The starting design is a 71-residue helical minibinder set against a GIY-YIG nuclease family protein from Reyranella sp. Every structure and outcome here is computed, and no binding has been measured.

Target sequence: MSRRDAVGWGGPEYMALLREGQRKAQQRMKAGEGFLYVAAVTGADIIKIGFSLRPEARVKHLKGRFGVSATLETMTPGSHQQERHLHIDLREHHLPGYGCREFYPRSVLSHPAIPDGLRKAA

Starting binder sequence: HKYTLKQLVMDFQVAYYTGDDDEASKVLNEIERWFNSRGLIFDASIEDELIKLAEMGKSAEEIAEELMNSQ

Folding the sequences together gives this model.
């Protein structure tokens, strides 16, 4: 049963869940609670570099939908702006065929723009 | 019985904010079908944008507009 079926779509309880969720998300974003992350593509020498408040949940939503199975490998505190700058700095290394421009060969982890927190310890 | 994109985005936000990740995934499937049934593209980039905007706490109307502008 969907959430809308359980609490009534558009009713006061449903709208309260929506508004409270939006408010909490805004607070977390303003507090700088987000993470840059690396997800390792299963069975390939390929990674996804992204940003999320909840990297574990975000990586779960990747698998199965776009033909990509991946696991969360590393994460480090960061911002949406830092993620944007990373994708710009790494743009010549983007791998086509994944439906977005956030997939790279694993070898990009040695690139100087990569924050140390996204690399596995040697 | 068909839903608007705004209504589907509201459903996604409620599921995502309450930690119901199975329901959130089901609603993402509904959103993908909403796009595909209209001949629009719903790829990994559009899904990333949807989730990022929800994590920013944007309204469902703002999110729906941004997704359509990304076509």
């Amino acid at each position: 049963m969907s959430r809308r079926d359980a609490v009534g779509w558009g009713g006061p309880e449903y709208m309260a869940l929506l508004r409270e969720g939006q408010r909490k998300a805004q607070q977390r974003m303003k507090a700088g609670e987000g993470f840059l992350y690396v997800a390792a593509v299963t069975g390939a020498d390929i990674i996804k570099i992204g940003f999320s408040l909840r990297p574990e949940a975000r990586v779960k939503h990747l698998k199965g939908r776009f033909g990509v199975s991946a696991t969360l490998e590393t994460m480090t505190p960061g911002s949406h702006q830092q993620e944007r700058h990373l994708h710009i700095d790494l743009r010549e290394h983007h791998l086509p065929g994944y439906g977005c421009r956030e997939f790279y060969p694993r070898s990009v982890l040695s690139h100087p723009a990569i924050p140390d927190g996204l690399r596995k310890a040697a | 019985h068909k839903y608007t994109l705004k209504q589907l985005v509201m459903d996604f936000q409620v599921a995502y904010y309450t930690g119901d990740d199975d329901e959130a995934s089901k609603v993402l499937n509904e959103i993908e079908r909403w796009f595909n049934s209209r001949g629009l593209i719903f790829d990994a980039s559009i899904e990333d944008e949807l989730i990022k905007l929800a994590e920013m706490g944007k309204s469902a109307e703002e999110i729906a507009e941004e997704l359509m502008n990304s076509q």

Residues belong to the binder unless marked as the target's. Helix 1 lays M10, V14 and Y17 along the target helix spanning Y14 to Q22. Helix 2 faces a basic surface that includes target R54 and R65. Helix 3 runs from A44, against target F66, to E55, against target S52 and L53. Each variant is made from the best design so far, called the reference, and compared with it.

## Variant 1: M10V/D21H/S45V

M10 rests on target M15 and L18, D21 forms a salt bridge with target R54, and S45 shares a backbone hydrogen bond with target G99. If these mutations are introduced, the predicted verdict for binding is impairment, and the reference stays.

V10 reaches only target L18, H21 trades the salt bridge for a hydrogen bond to target H61, and V45 loses the backbone bond. Any of these losses could be responsible.

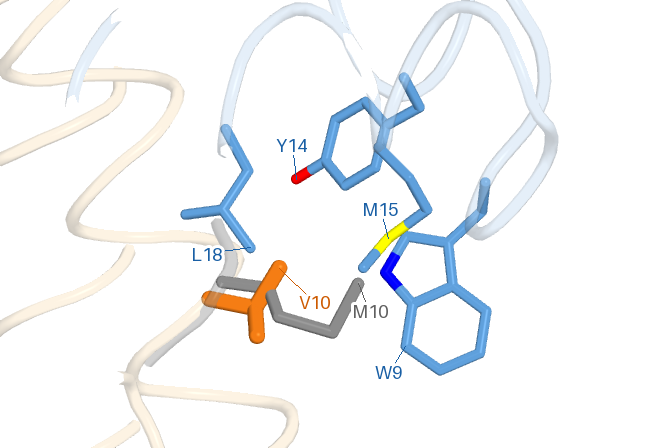
M10V beside target M15 and L18, with the old side chain gray, the new one orange and target residues blue. Here and below, any dashes link polar atoms that lie close in one sampled model; the text goes by what most predictions agree on, which may be fewer bonds.

## Variant 2: S25K/L28F

In helix 2, S25 grazes target H61, while L28 lies against target H61 and R65. In a word, the prediction is worse, so neither mutation is kept.

K25 finds no steady partner, F28 loses target H61, and N29 loses its hydrogen bond to target R65. Lysine may be unwelcome near that arginine, and the ring may fit less well than leucine.

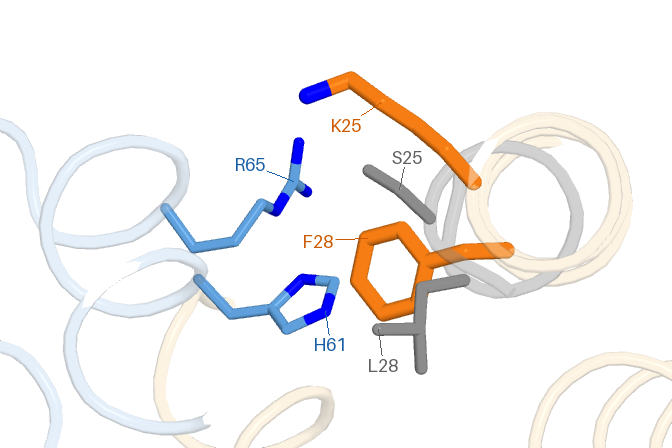
S25K and L28F with target H61 and R65.

## Variant 3: L28Y/K58Y/S59H

L28 changes again, along with two loop residues: K58, whose backbone bonds to target Q22, and S59, which brushes it. Once these mutations are in the sequence, affinity is expected to be lower, and they are dropped.

The loop contacts persist. Y28 hydrogen-bonds to target R65, but its contact with target H61 and the bond from N29 are gone, as with phenylalanine. The repetition suggests that an aromatic ring suits position 28 poorly.

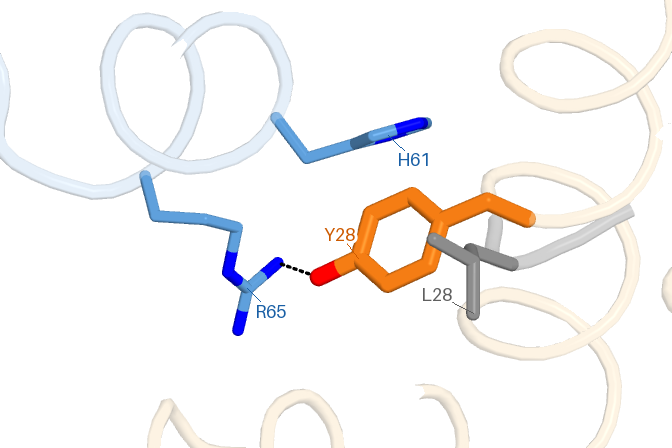
L28Y with target H61 and R65.

## Variant 4: Y3I/V14M

Y3, in the opening loop, leans on target R4, and V14 nestles among target R3, Y14, L17 and L18. From what the model says, this pair likely has little effect on binding. The reference stands.

I3 scarcely reaches target R4, and M14 loses target R3 but keeps the other three partners. Preserving that hydrophobic packing may be enough.

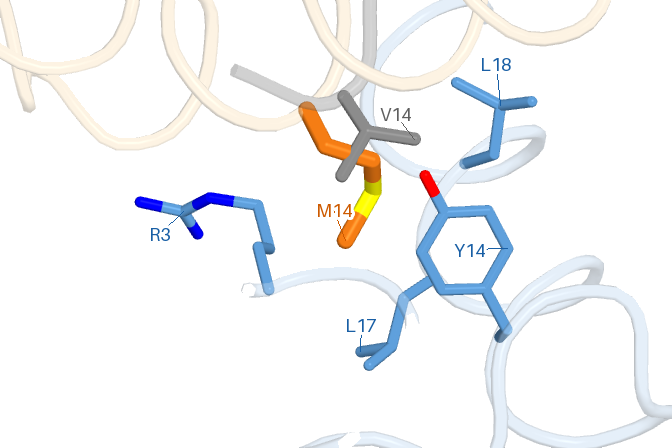
V14M among target R3, Y14, L17 and L18.

## Variant 5: V14I/E55K

V14 sits in that same patch, while E55 in helix 3 hydrogen-bonds to target S52 and the backbone of target L53. Modelling suggests far poorer binding, and the pair is discarded.

The binder has no reliable placement, so new contacts cannot be read. Isoleucine is a modest change, whereas lysine reverses the charge and cannot accept hydrogen bonds as glutamate does, making E55K the likelier cause.

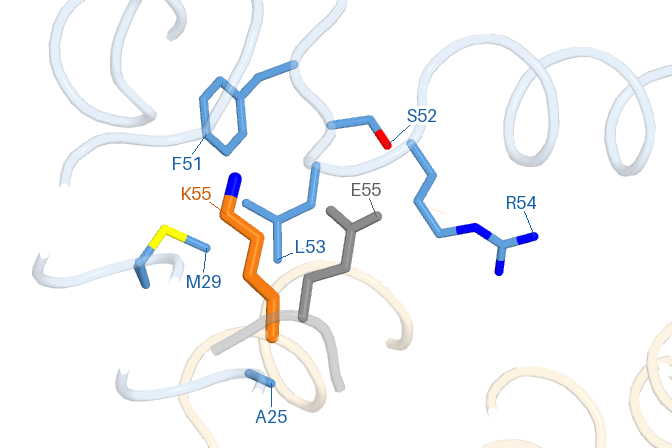
E55K laid onto the reference pose, near target S52, L53 and R54.

## Variant 6: D43F/E55S

Loop residue D43 lightly touches target F66 and G99, and E55 holds target S52 and L53. These mutations render the modelled binder much less sticky toward the target, and neither is kept.

Again the placement is too uncertain to interpret. Serine is probably too short to replace the bonds of E55, although D43F may contribute.

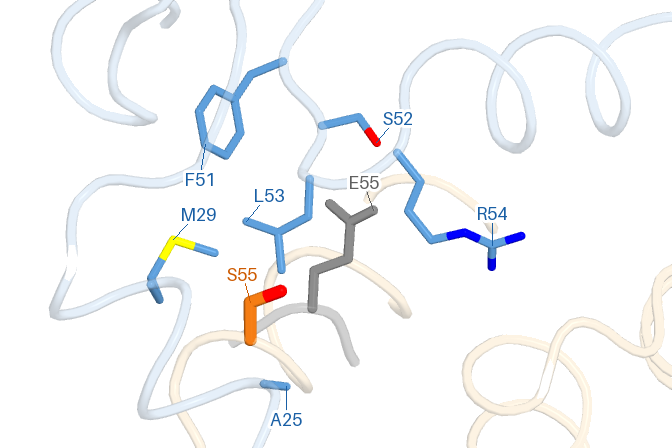
E55S laid onto the reference pose, near target S52 and L53.

## Variant 7: A44M/E47Q

Early in helix 3, A44 touches target F66 and C100, and E47 forms a salt bridge with target R65. With both mutations introduced, the predicted verdict is improvement, and this variant becomes the reference.

M44 reaches into a hydrophobic cluster of target L62, F66, V68, Y98 and F103. Q47 hydrogen-bonds to target R65 and the backbone of target H61. Filling space that alanine leaves empty is a plausible explanation, but the two contributions cannot be separated.

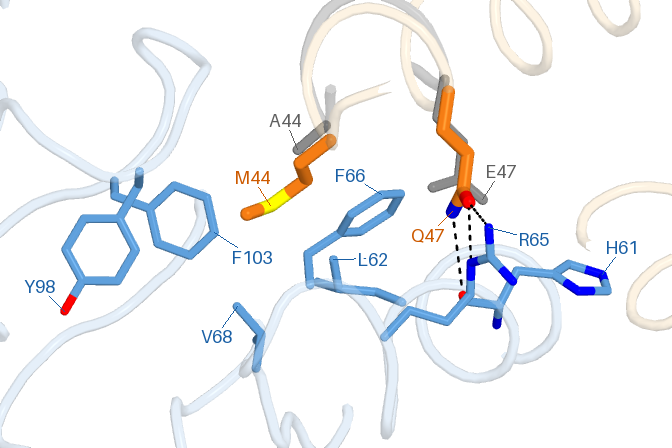
A44M and E47Q with target H61, L62, R65, F66 and F103.

## Variant 8: Y3L/E23S/E55T

Y3 contacts target R4 and W9, and E23 contacts target S2. In this reference, E55 also pairs with target R58. Summed up briefly, the prediction is far worse, so the reference holds.

S23 keeps its contact, while L3 only skims target R4. T55 still touches target L53 but loses the hydrogen bonds and salt bridge. Since replacing Y3 is tolerated in variant 4, the missing glutamate is the stronger suspect.

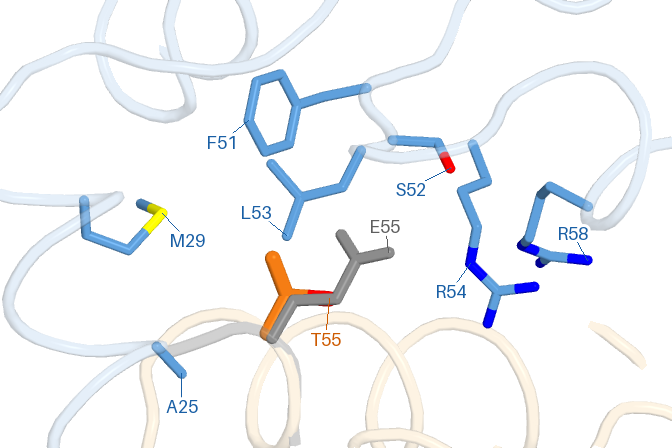
E55T with target S52, L53 and R58.

## Variant 9: D11A/Y17M/D20E

In helix 1, D11 pairs with target R4 and hydrogen-bonds to target Y14, and Y17 covers target G21 and Q22. Loop residue D20 just reaches target M1. With these mutations in place, predicted affinity is much lower, and they are set aside.

M17 keeps both partners, and E20 gains a salt bridge to target R3. A11 retains its backbone bond but loses those made by the carboxylate, which may be the main cost.

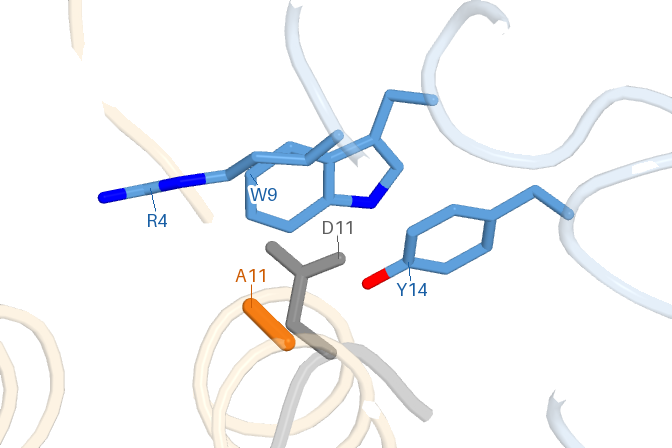
D11A with target R4, W9 and Y14.

## Variant 10: Q13I/K52Y

Q13 lies on target L18 and hydrogen-bonds to target Q22. K52, in helix 3, pairs with target E83 and E102 but sits near the like charge of target R58. According to the model, these mutations likely diminish binding greatly, and neither is kept.

I13 loses its hydrogen bond, and Y52 exchanges the salt bridges for packing and a hydrogen bond with target H80. That new contact apparently cannot offset the polar interactions lost.

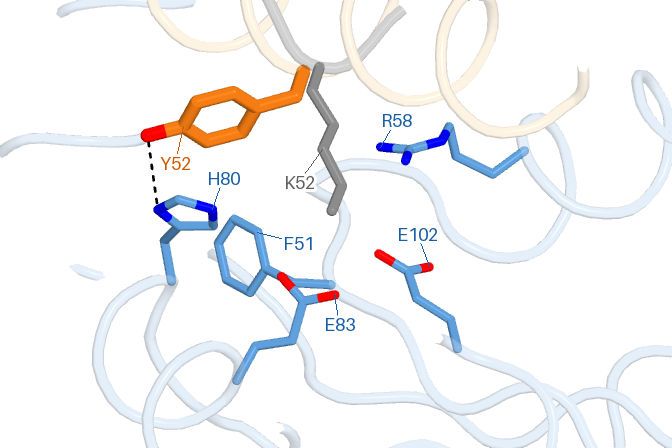
K52Y with target R58, H80, E83 and E102.

## Variant 11: L8I/D20E/D21E

L8 in helix 1 brushes target R4 and W9, D20 grazes target M1, and D21 pairs with target R54. The calculation suggests essentially unchanged binding, so the reference remains.

I8 settles against target R4, E20 pairs with target R3, and E21 keeps its salt bridge while bonding to target H61. Conserving each side chain's chemistry may explain the tolerance. The result also makes D20E a less likely culprit in variant 9.

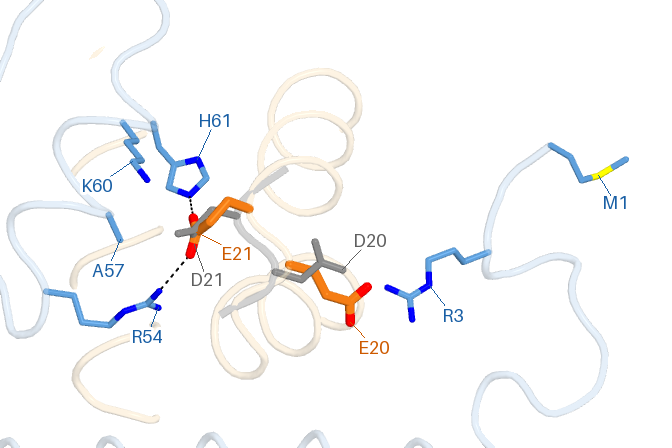
D20E and D21E with target R3, R54 and H61.

## Variant 12: S25I/N29D/F42Y

S25 skims target H61 and R65, N29 hydrogen-bonds to target R65, and loop residue F42 rests on target F66. These mutations leave the modelled binder about as sticky as before and are not carried forward.

I25 lies against target K60 and H61, D29 forms a salt bridge with target R65, and Y42 keeps its partner. The contacts look favorable and do not explain the lack of gain.

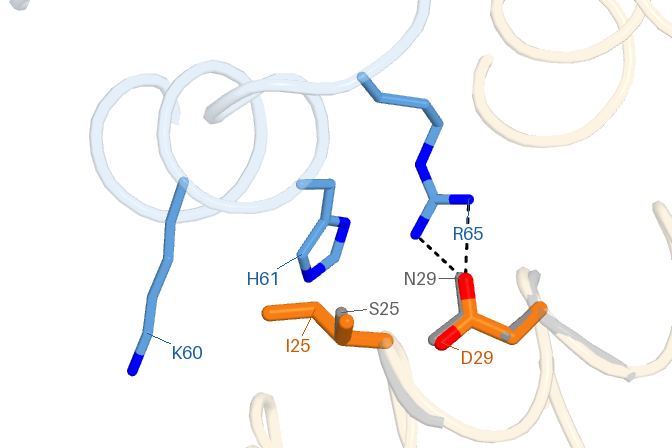
S25I and N29D with target K60, H61 and R65.

## Variant 13: S25D/K52D/M68I

S25 has only glancing contact with target H61 and R65, K52 sits among target R58, E83 and E102, and M68 in helix 4 has no steady target partner. If these mutations are introduced, the computed verdict is improvement. They join A44M/E47Q in the reference.

D25 hydrogen-bonds to target H61 and pairs with target R65. D52 gives up the lysine's salt bridges but pairs with target R58 and touches target H80, while I68 stays off the interface. Matching acids to arginines probably helps, though no mutation is isolated.

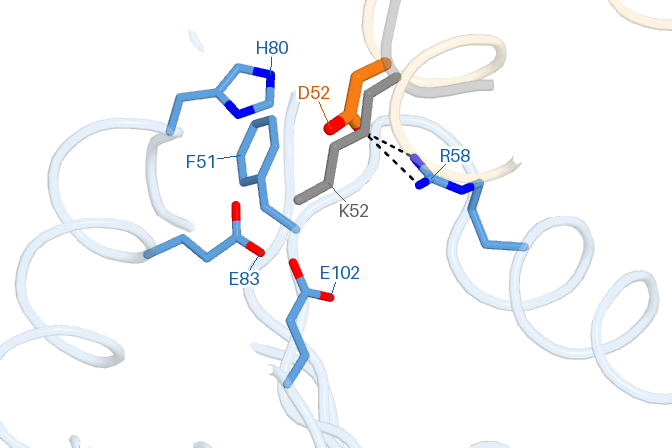
K52D with target R58, H80, E83 and E102.

## Variant 14: M10L/A24I/L28M

M10 lies across target Y14, M15 and L18. In helix 2, A24 grazes target H61, and L28 touches target H61 and R65. The prediction, in a word, is worse, and the reference is retained.

L10 keeps the same partners, but nearby hydrogen bonds from D11 and Q13 disappear. I24 now rests on target H61, which M28 loses, as the aromatic replacements do. Either that loss or a small shift of helix 1 could matter.

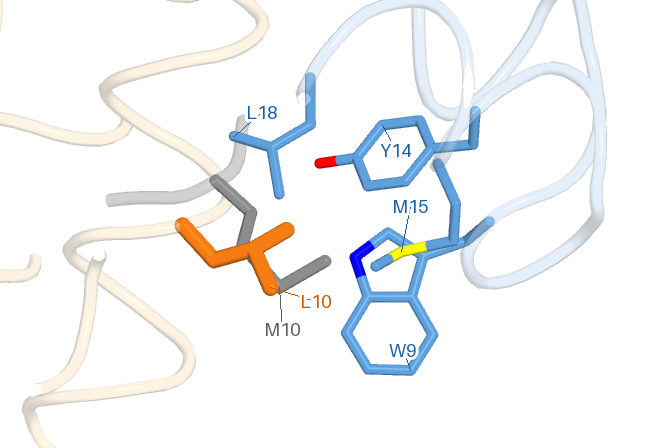
M10L with target Y14, M15 and L18.

## Variant 15: D21S/M44E/D52Y

D21 and D52 pair with target R54 and R58 respectively, and M44 sits among target L62, F66, C100 and F103. Once all three are replaced, affinity is expected to be far lower, and the variant is dropped.

S21 and Y52 both lose their salt bridges. E44 pairs with target K48, but it brings a charge into hydrophobic surroundings and close to target E102. All three changes plausibly hurt.

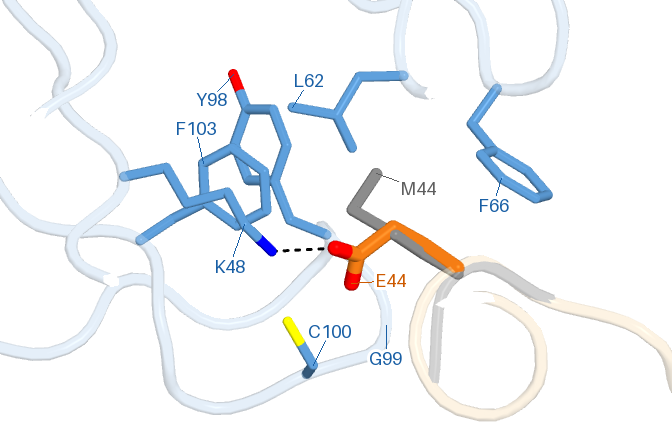
M44E with target K48, L62, F66 and F103.

## Variant 16: Y17D/F42A/E55W

Y17 covers target G21 and Q22, F42 leans on target R65 and F66, and E55 bonds to target S52, L53 and R58. From what the model says, these mutations likely weaken binding severely, leaving the reference in place.

No dependable pose emerges. Losing two aromatic side chains may contribute, and the result matches every other variant that removes the carboxylate at position 55.

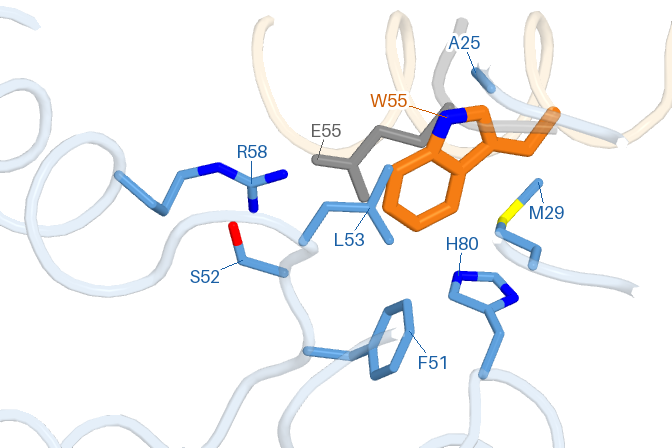
E55W laid onto the reference pose, near target S52, L53 and R58.

## The resulting design

The best design is variant 13, which carries S25D/A44M/E47Q/K52D/M68I. It is predicted to bind far better than the start, and its interface is modelled with confidence.

Final binder sequence: HKYTLKQLVMDFQVAYYTGDDDEADKVLNEIERWFNSRGLIFDMSIQDELIDLAEMGKSAEEIAEELINSQ

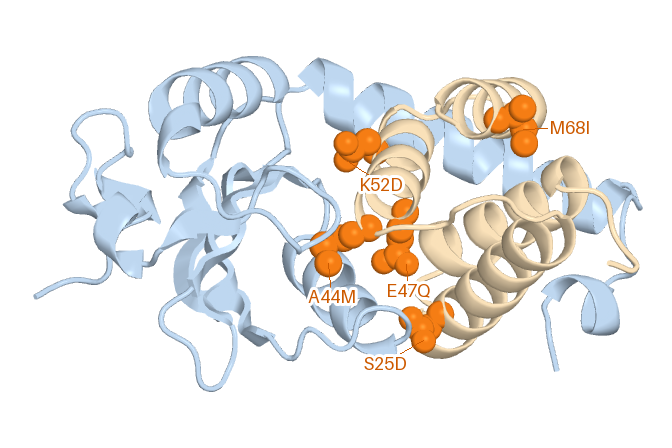
The final complex, with the target pale blue, the binder pale orange and side chains that differ from the start as orange spheres.

Because mutations always come in groups here, each positional preference is an inference. The predictions favor acidic side chains facing the target's arginines: D11 for target R4, aspartate or glutamate at 21 for target R54, D25 for target R65, and D52 and E55 for target R58. The case is strongest for E55, which also hydrogen-bonds to target S52 and L53, since every variant replacing it fares far worse.

They also favor well-fitted hydrophobic packing: methionine at 44 in the cluster around target L62, F66 and F103, accompanied by the polar Q47, and leucine at 28 against target H61. Along helix 1, the favored set is M10, Q13, Y17 and either valine or methionine at 14.

The changes to avoid, on these predictions, are removing the acids at 11, 21 or 55, placing a charge at 44, putting tyrosine at 52, and exchanging L28 for an aromatic ring or methionine.